# Substitutions in a minibinder against the SAOUHSC_01193 DhaL domain

The target was the DhaL domain of the uncharacterized *Staphylococcus aureus* protein SAOUHSC_01193.

Target sequence: KLFADMIIQGAQNLSNNADLVDSLNVYPVPDGDTGTNMNLTMTSGREEVENNLSKNIGELGKTFSKGLLMGARGNSGVILSQLFRGFCKNIESESEINSKLLAESFQAGVETAYKAVMKPVEGTILTVAKDAAQAAIEKANNTEDCIELMEYIIVKANESLENTPNLLAVLKEVGVVDSGGKGLLCVYEGFLK

Starting binder sequence: SSAYAQQILGLIDELKEEQKRGSSQEVKSKTAKKAIDALWAYYKADPSAKKELWELAKQLNRPSVAIEASDEVMTRIAQFMIEVSQ

Predicted complex (target, then binder):
């Protein structure tokens, strides 16, 4: 139940901010559709979960991942689907999630997404995801409270996002943060609602 | 459509039959890898066909083709989709 609500609220918060994310889109192409593509991808995952609710988080994760893969749109949508494919693969045999498993699942998602990108570029959604997962692993050693863990993850993801212009020259040149990273942060912020 | 597209669609149909039969993961992975190789060959022969290539890759990615269980295959499909998405 809690995990399903987390997914739904993450997708909803991204949906609420898709236009903002689109306004930041300069990498890899300045076509202004990163927020739209991420929103459509997450909405597909959300709708799948809403139509196939399960008490088992492993089954729920498979449902979400399936929806994201089916609905993936554009570069950012495919990367997002890979982040959560790795996340949901890590929980597929589990019926419950604790802070340590949550942290490990974020890290598994990062590993999956990095494998899917043949030429990873720092200063992107990948950087934000990586830094968030590292923070999660670190914090999970000091708390069993998943809410406290997510709060820390969001703080660290925001810090990583604000640093993206220092890692990718086009972002610094334009004076914006990475649009894909911003979209991911919106999803994480929604997870706490 | 091109001979590449027909080859890819044939491999996708073969995967659907393998899933229906309950073929092993090894058999399905081998067929899926052939489809991925054919996608790359088509892209190299005609880089302008990105929209068609995206749709073909998306069909391969669908649950009805049932390749979801192979991390290697799913990763390679994602790599291709990222490439053609620009």
């Amino acid at each position: 139940k809690l995990f399903a609500d987390m997914i739904i609220q993450g997708a909803q918060n991204l949906s609420n901010n898709a236009d903002l994310v689109d306004s930041l889109n300069v990498y890899p192409v300045p076509d202004g559709d990163t927020g739209t593509n991420m929103n459509l991808t997450m909405t597909s995952g959300r709708e799948e979960v809403e139509n196939n609710l399960s008490k088992n988080i492993g089954e729920l994760g498979k449902t979400f991942s399936k929806g994201l893969l089916m609905g993936a749109r554009g570069n950012s949508g495919v990367i997002l689907s890979q982040l959560f494919r790795g996340f949901c693969k890590n929980i597929e045999s589990e019926s419950e999630i604790n802070s340590k498993l949550l942290a490990e699942s974020f890290q598994a998602g990062v590993e999956t997404a990095y494998k899917a990108v043949m030429k990873p570029v720092e200063g992107t959604i990948l950087t934000v995801a990586k830094d968030a997962a590292q923070a999660a692993i670190e914090k999970a050693n000091n708390t069993e409270d998943c809410i406290e863990l997510m709060e820390y993850i969001i703080v660290k993801a925001n810090e990583s996002l604000e640093n993206t212009p220092n890692l990718l020259a086009v972002l610094k040149e334009v004076g914006v943060v990475d649009s894909g990273g911003k979209g991911l942060l919106c999803v994480y912020e929604g997870f706490l609602k | 459509s091109s001979a590449y597209a027909q080859q890819i669609l044939g491999l996708i149909d073969e995967l659907k039959e393998e899933q229906k039969r309950g073929s092993s993961q090894e058999v399905k992975s081998k067929t899926a890898k052939k489809a991925i190789d054919a996608l790359w060959a088509y892209y190299k022969a005609d880089p302008s066909a990105k929209k068609e290539l995206w749709e073909l890759a998306k069909q391969l990615n669908r649950p009805s083709v049932a390749i979801e269980a192979s991390d290697e295959v799913m990763t390679r499909i994602a790599q291709f989709m990222i490439e053609v998405s620009q």

All structures and binding changes below were predicted computationally, and none was confirmed by measurement.

## 1. D71->M + M74->W

In our computational screen, D71->M + M74->W was predicted to weaken binding, so the starting design remained the current lead. On binder helix 4, D71 had formed salt bridges with target R85 and K115, whereas methionine only rested against target R85 and K89. Tryptophan kept M74's partners, target L69 and R85. Removing a negative charge from this basic patch seemed the likelier cause.

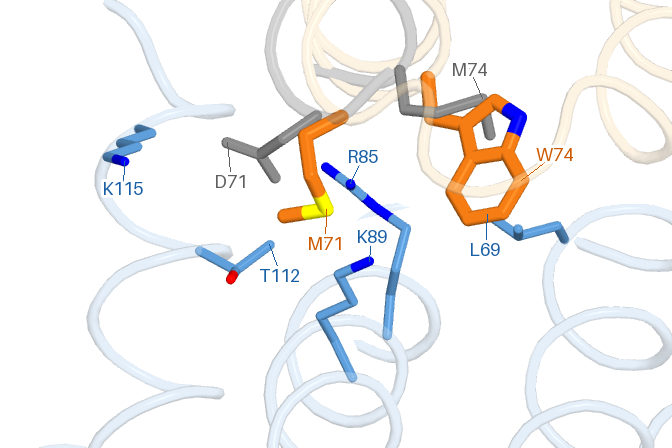
D71->M + M74->W near target L69, R85, K89 and K115, with old side chains gray, new ones orange and target residues blue. In every panel, a dashed line is a polar contact in that particular model; the description keeps to bonds found in a majority of the models.

## 2. M74->L + Q79->K

Predicted binding with M74->L + Q79->K held steady, and neither substitution was kept. On helix 4, leucine touched target R85 but no longer L69. Lysine preserved glutamine's packing against target A116 and M118 but lost its hydrogen bond to the K115 backbone. New contacts from binder E83 and Q86 may have compensated.

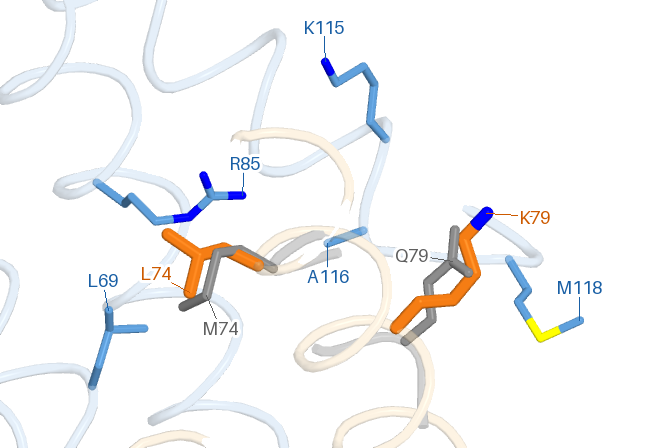
M74->L + Q79->K beside target L69, R85, K115, A116 and M118.

## 3. K34->R

Our model estimated that K34->R boosted binding slightly, and this variant became the current lead. Neither positively charged side chain at this helix 2 position touched the target consistently, so the contacts did not explain the gain.

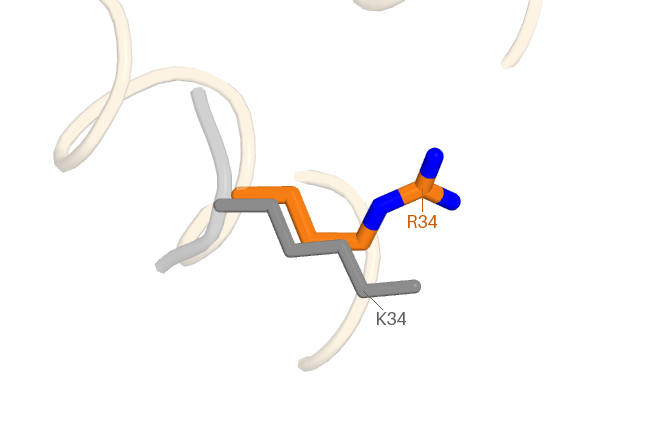
K34->R, with no target residue close enough to draw.

## 4. V84->I

The V84->I variant was predicted to bind slightly less tightly than the current lead and was dropped. Neither residue at this helix 4 position steadily contacted the target. Binder K58 and N61 lost hydrogen bonds to the target backbone, so the extra bulk may have acted indirectly.

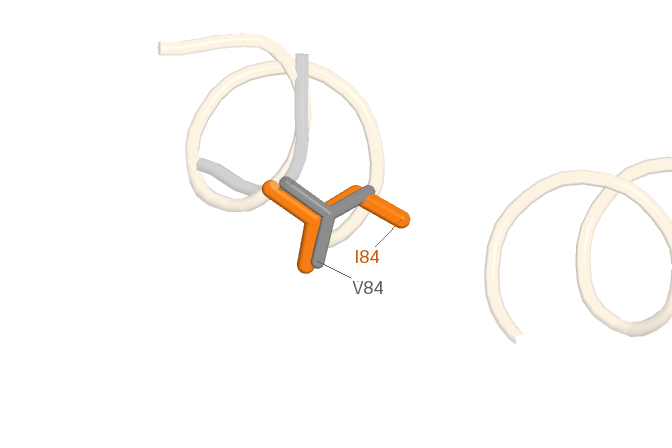
V84->I, with no target residue within drawing range.

## 5. N61->V + A78->M

With N61->V + A78->M, the complex was expected to form more readily, and both substitutions entered the current lead. On helix 3, valine replaced asparagine's hydrogen bond to the target L69 backbone with packing against that leucine. On helix 4, alanine had touched only target Q82, while methionine also reached target L69 and V78. Better hydrophobic coverage plausibly helped, although this variant alone could not apportion the credit.

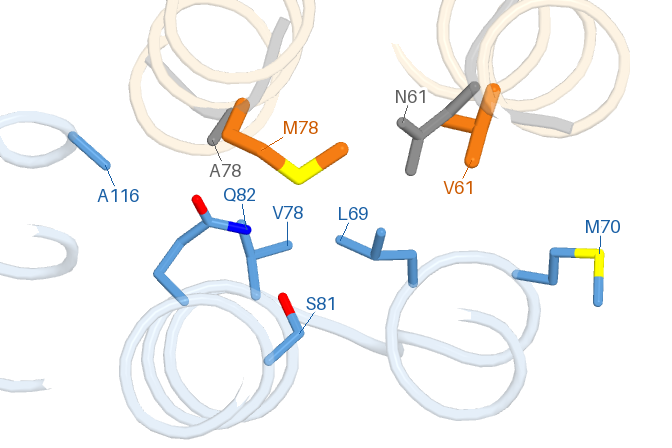
N61->V + A78->M near target L69, M70, V78 and Q82.

## 6. M74->Y

The M74->Y variant's computed affinity stayed about level with the current lead, which was retained. Methionine now only grazed target L69 and R85, and tyrosine's larger ring lay against both. Losses elsewhere, including the salt bridge from binder D71 to target K115, may have offset the fuller packing.

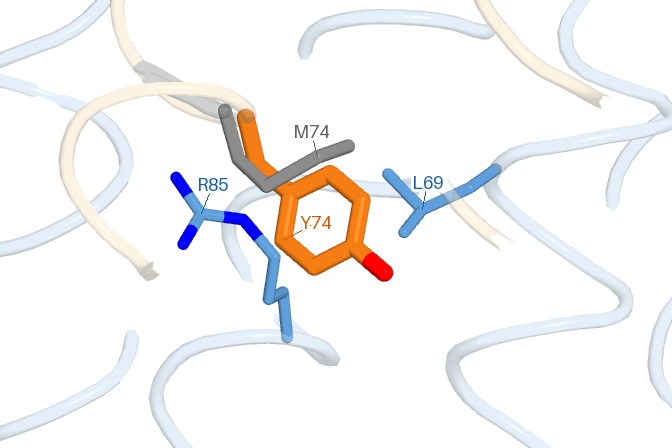
M74->Y beside target L69 and R85.

## 7. Q59->K + V84->I

In our screen, Q59->K + V84->I was predicted to leave binding essentially unchanged, and the pair was set aside. These positions, on helices 3 and 4, made no lasting target contact before or after. Target M118 exchanged binder Q79 for E83 as a partner, amid shifts that brought no apparent net benefit.

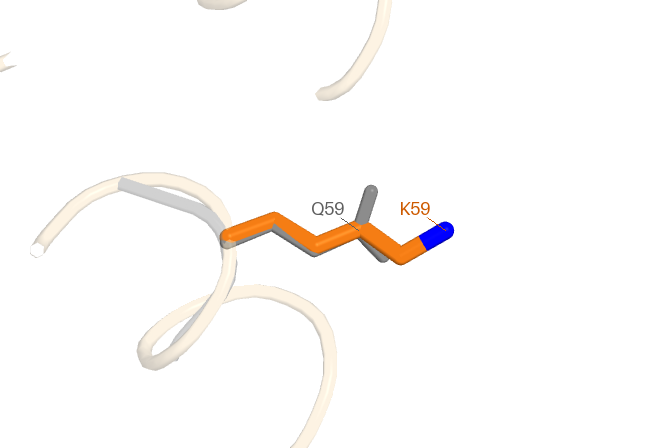
Q59->K, with no target residue near enough to show.

## 8. K58->Q

Modelled binding with K58->Q held, and the current lead kept lysine. From helix 3, lysine had donated hydrogen bonds to the backbone of target M70 and A72, whereas the shorter glutamine merely brushed those residues and R73. Those bonds therefore seemed dispensable, perhaps because water competes well for exposed polar groups.

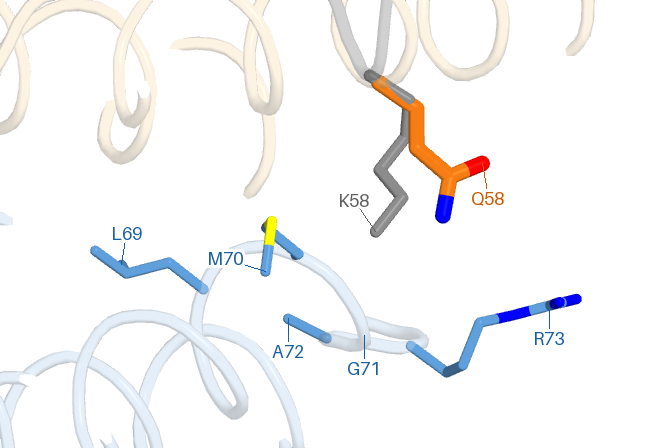
K58->Q near target M70, A72 and R73.

## 9. K30->E + M74->Y + V84->I

Our model estimated that K30->E + M74->Y + V84->I diminished binding, so none was carried forward. Tyrosine settled against target L69 alone, binder positions 30 and 84 still lacked steady contacts, and binder D71 and T75 both lost touch with target K115. The charge reversal on helix 2 may have contributed, but it was never tested separately.

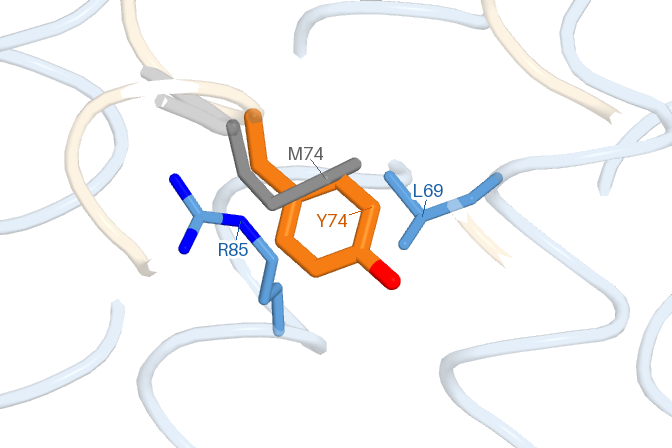
M74->Y with target L69 and R85.

## 10. E68->G + M74->Y

The E68->G + M74->Y variant was predicted to bind about as tightly as the current lead and was not adopted. Glycine removed a salt bridge between a binder loop and target K62, while tyrosine firmed up methionine's faint contacts with target L69 and R85. Either the bridge mattered little or the effects cancelled.

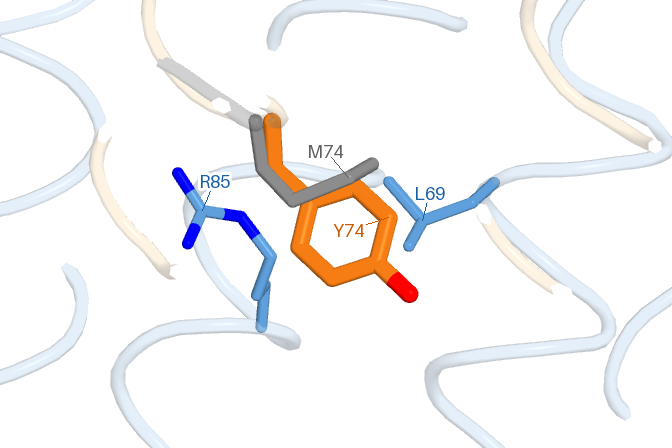
M74->Y next to target L69 and R85.

## 11. M78->A

With M78->A, the complex was expected to form about as readily, and methionine stayed in the current lead. Alanine kept contact with target Q82 but could not reach target L69 or V78. Undoing this half of variant 5 cost little, suggesting that N61->V had supplied most of that gain.

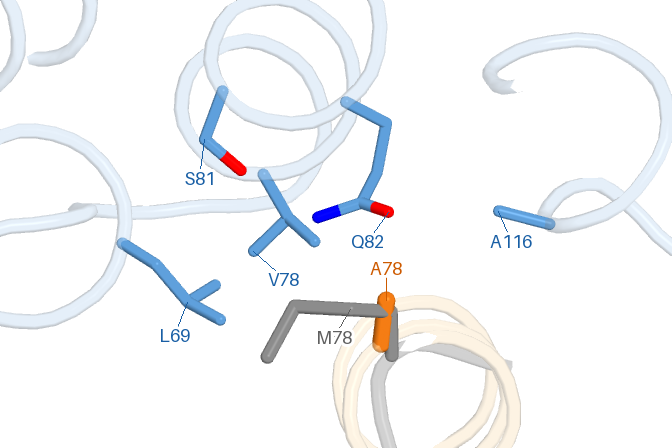
M78->A among target L69, V78 and Q82.

## 12. Q86->D

The Q86->D variant's predicted affinity stayed roughly level, leaving the current lead unchanged. At the binder's C-terminus, glutamine had skimmed target N75, and aspartate made equally faint contact with target V29 and D31. This end of the chain was probably too loosely engaged for its charge to matter.

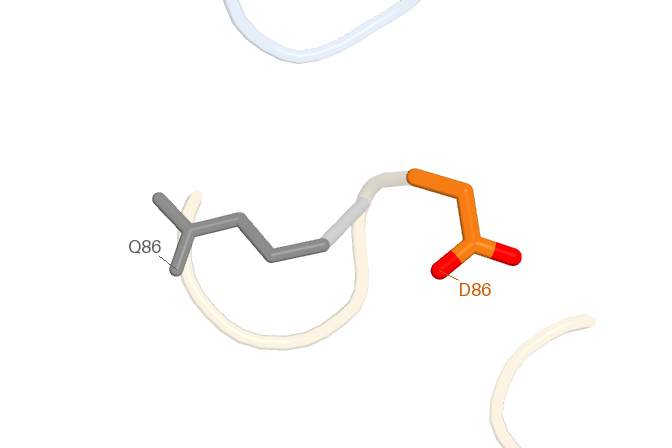
Q86->D, with the old binder laid onto the new pose and no target residue close enough to draw.

## 13. S64->L + M74->Y + V84->I

In our screen, S64->L + M74->Y + V84->I was predicted to strengthen binding, and all three joined the current lead. Tyrosine again lay more firmly than methionine against target L69 and R85, while binder positions 64 and 84 remained without steady contacts. Variant 9 had shared M74->Y and V84->I, which pointed toward a role for S64->L. Leucine favors helices more than serine does and may have stabilized helix 3, but no variant isolated its effect.

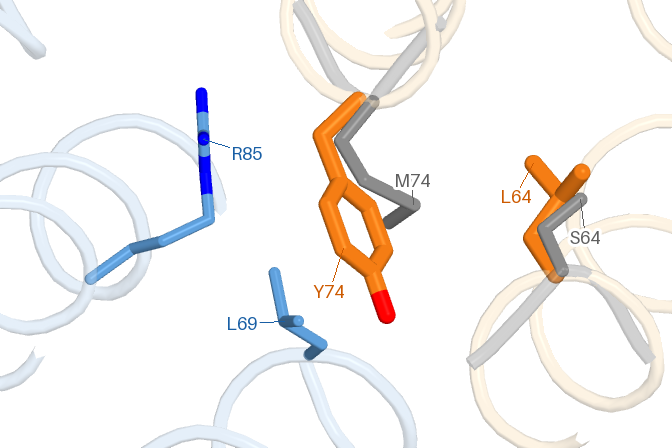
S64->L + M74->Y, with target L69 and R85.

## 14. Y74->W

Computed binding with Y74->W held, so tyrosine was retained. Both aromatic side chains packed against target L69 and R85, suggesting room for a bigger ring but no reward for it. This tolerance also supported D71->M as the damaging half of variant 1, although the surrounding sequence differed.

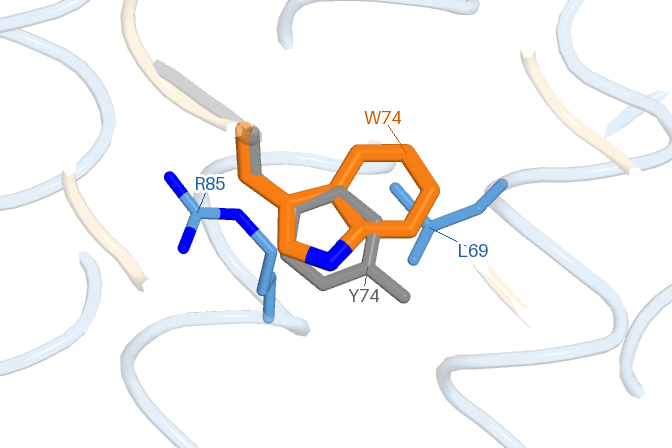
Y74->W beside target L69 and R85.

## 15. V65->Y + T75->E

Our model estimated that V65->Y + T75->E greatly diminished binding, and the pair was rejected. On helix 3, valine had touched target K66 and L69; tyrosine touched K66 and M70, and binder V61 also lost target L69. On helix 4, glutamate stayed against target K115 but lost threonine's hydrogen bond to target R85, forming no salt bridge despite its charge. Either larger side chain could have disturbed a close fit.

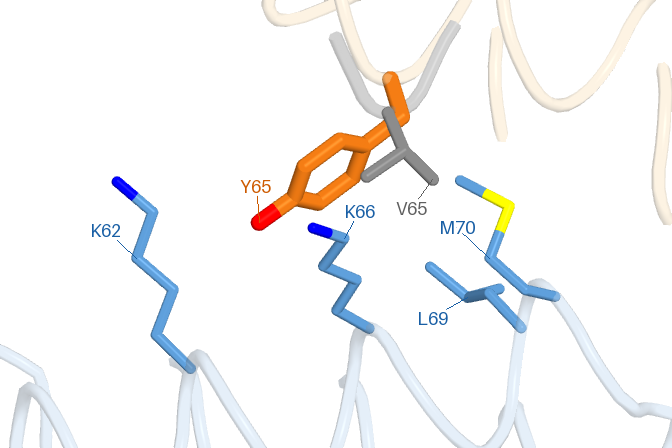
V65->Y near target K62, K66, L69 and M70.

## 16. E68->G + I82->V

The E68->G + I82->V variant was predicted to bind about as tightly as the current lead and was not kept. Glycine again removed the salt bridge to target K62. On helix 4, isoleucine had covered target V78, I79 and A116, while the shorter valine reached only V78. Neither loss appeared critical.

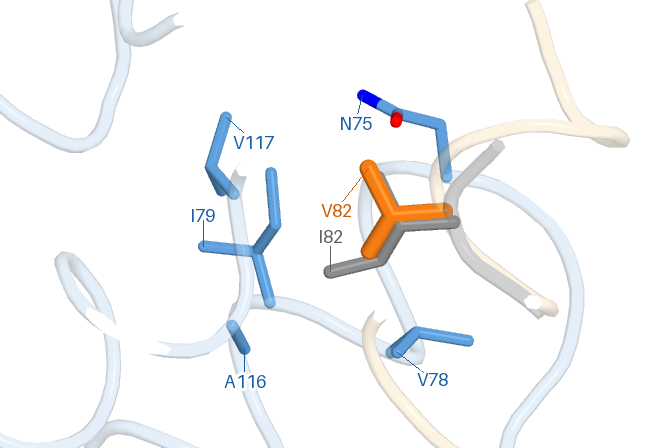
I82->V near target V78, I79 and A116.

## The final design and what the target wants

Variant 13 was the best overall, carrying K34->R + N61->V + S64->L + M74->Y + A78->M + V84->I. It was predicted to bind far better than the start, with moderate confidence in its modelled interface.

Final binder sequence: SSAYAQQILGLIDELKEEQKRGSSQEVKSKTAKRAIDALWAYYKADPSAKKELWELAKQLVRPLVAIEASDEVYTRIMQFMIEISQ

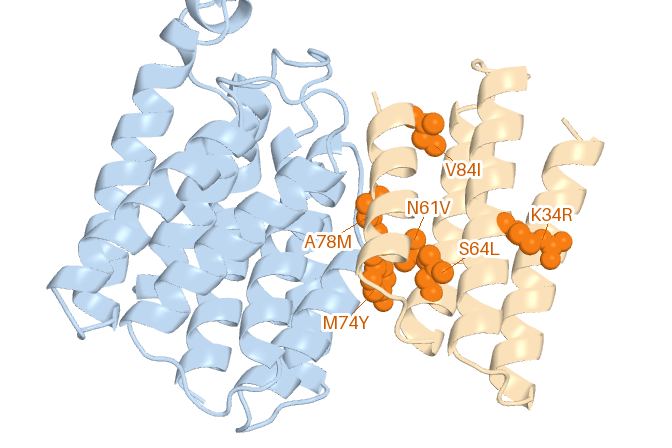
The whole final complex, with the target pale blue, the binder pale orange and side chains that differ from the start as orange spheres.

Binder helices 3 and 4 carried most of the interface. The predictions favored compact hydrophobic residues at binder positions 61 and 65, against target L69. Facing target R85 and K115, they favored an acidic residue at position 71 and a small hydrogen-bonding one at 75. Away from the contacts, binder R34 helped slightly, and L64 was favored in combination with Y74 and I84.

Other binder positions were permissive: 74 accepted methionine, leucine or an aromatic ring, 78 accepted alanine or methionine, and 82 accepted valine or isoleucine. The predictions argued against removing the charge at 71, enlarging 65 and 75 together, or reversing the charge at 30, although each warning came from combined substitutions.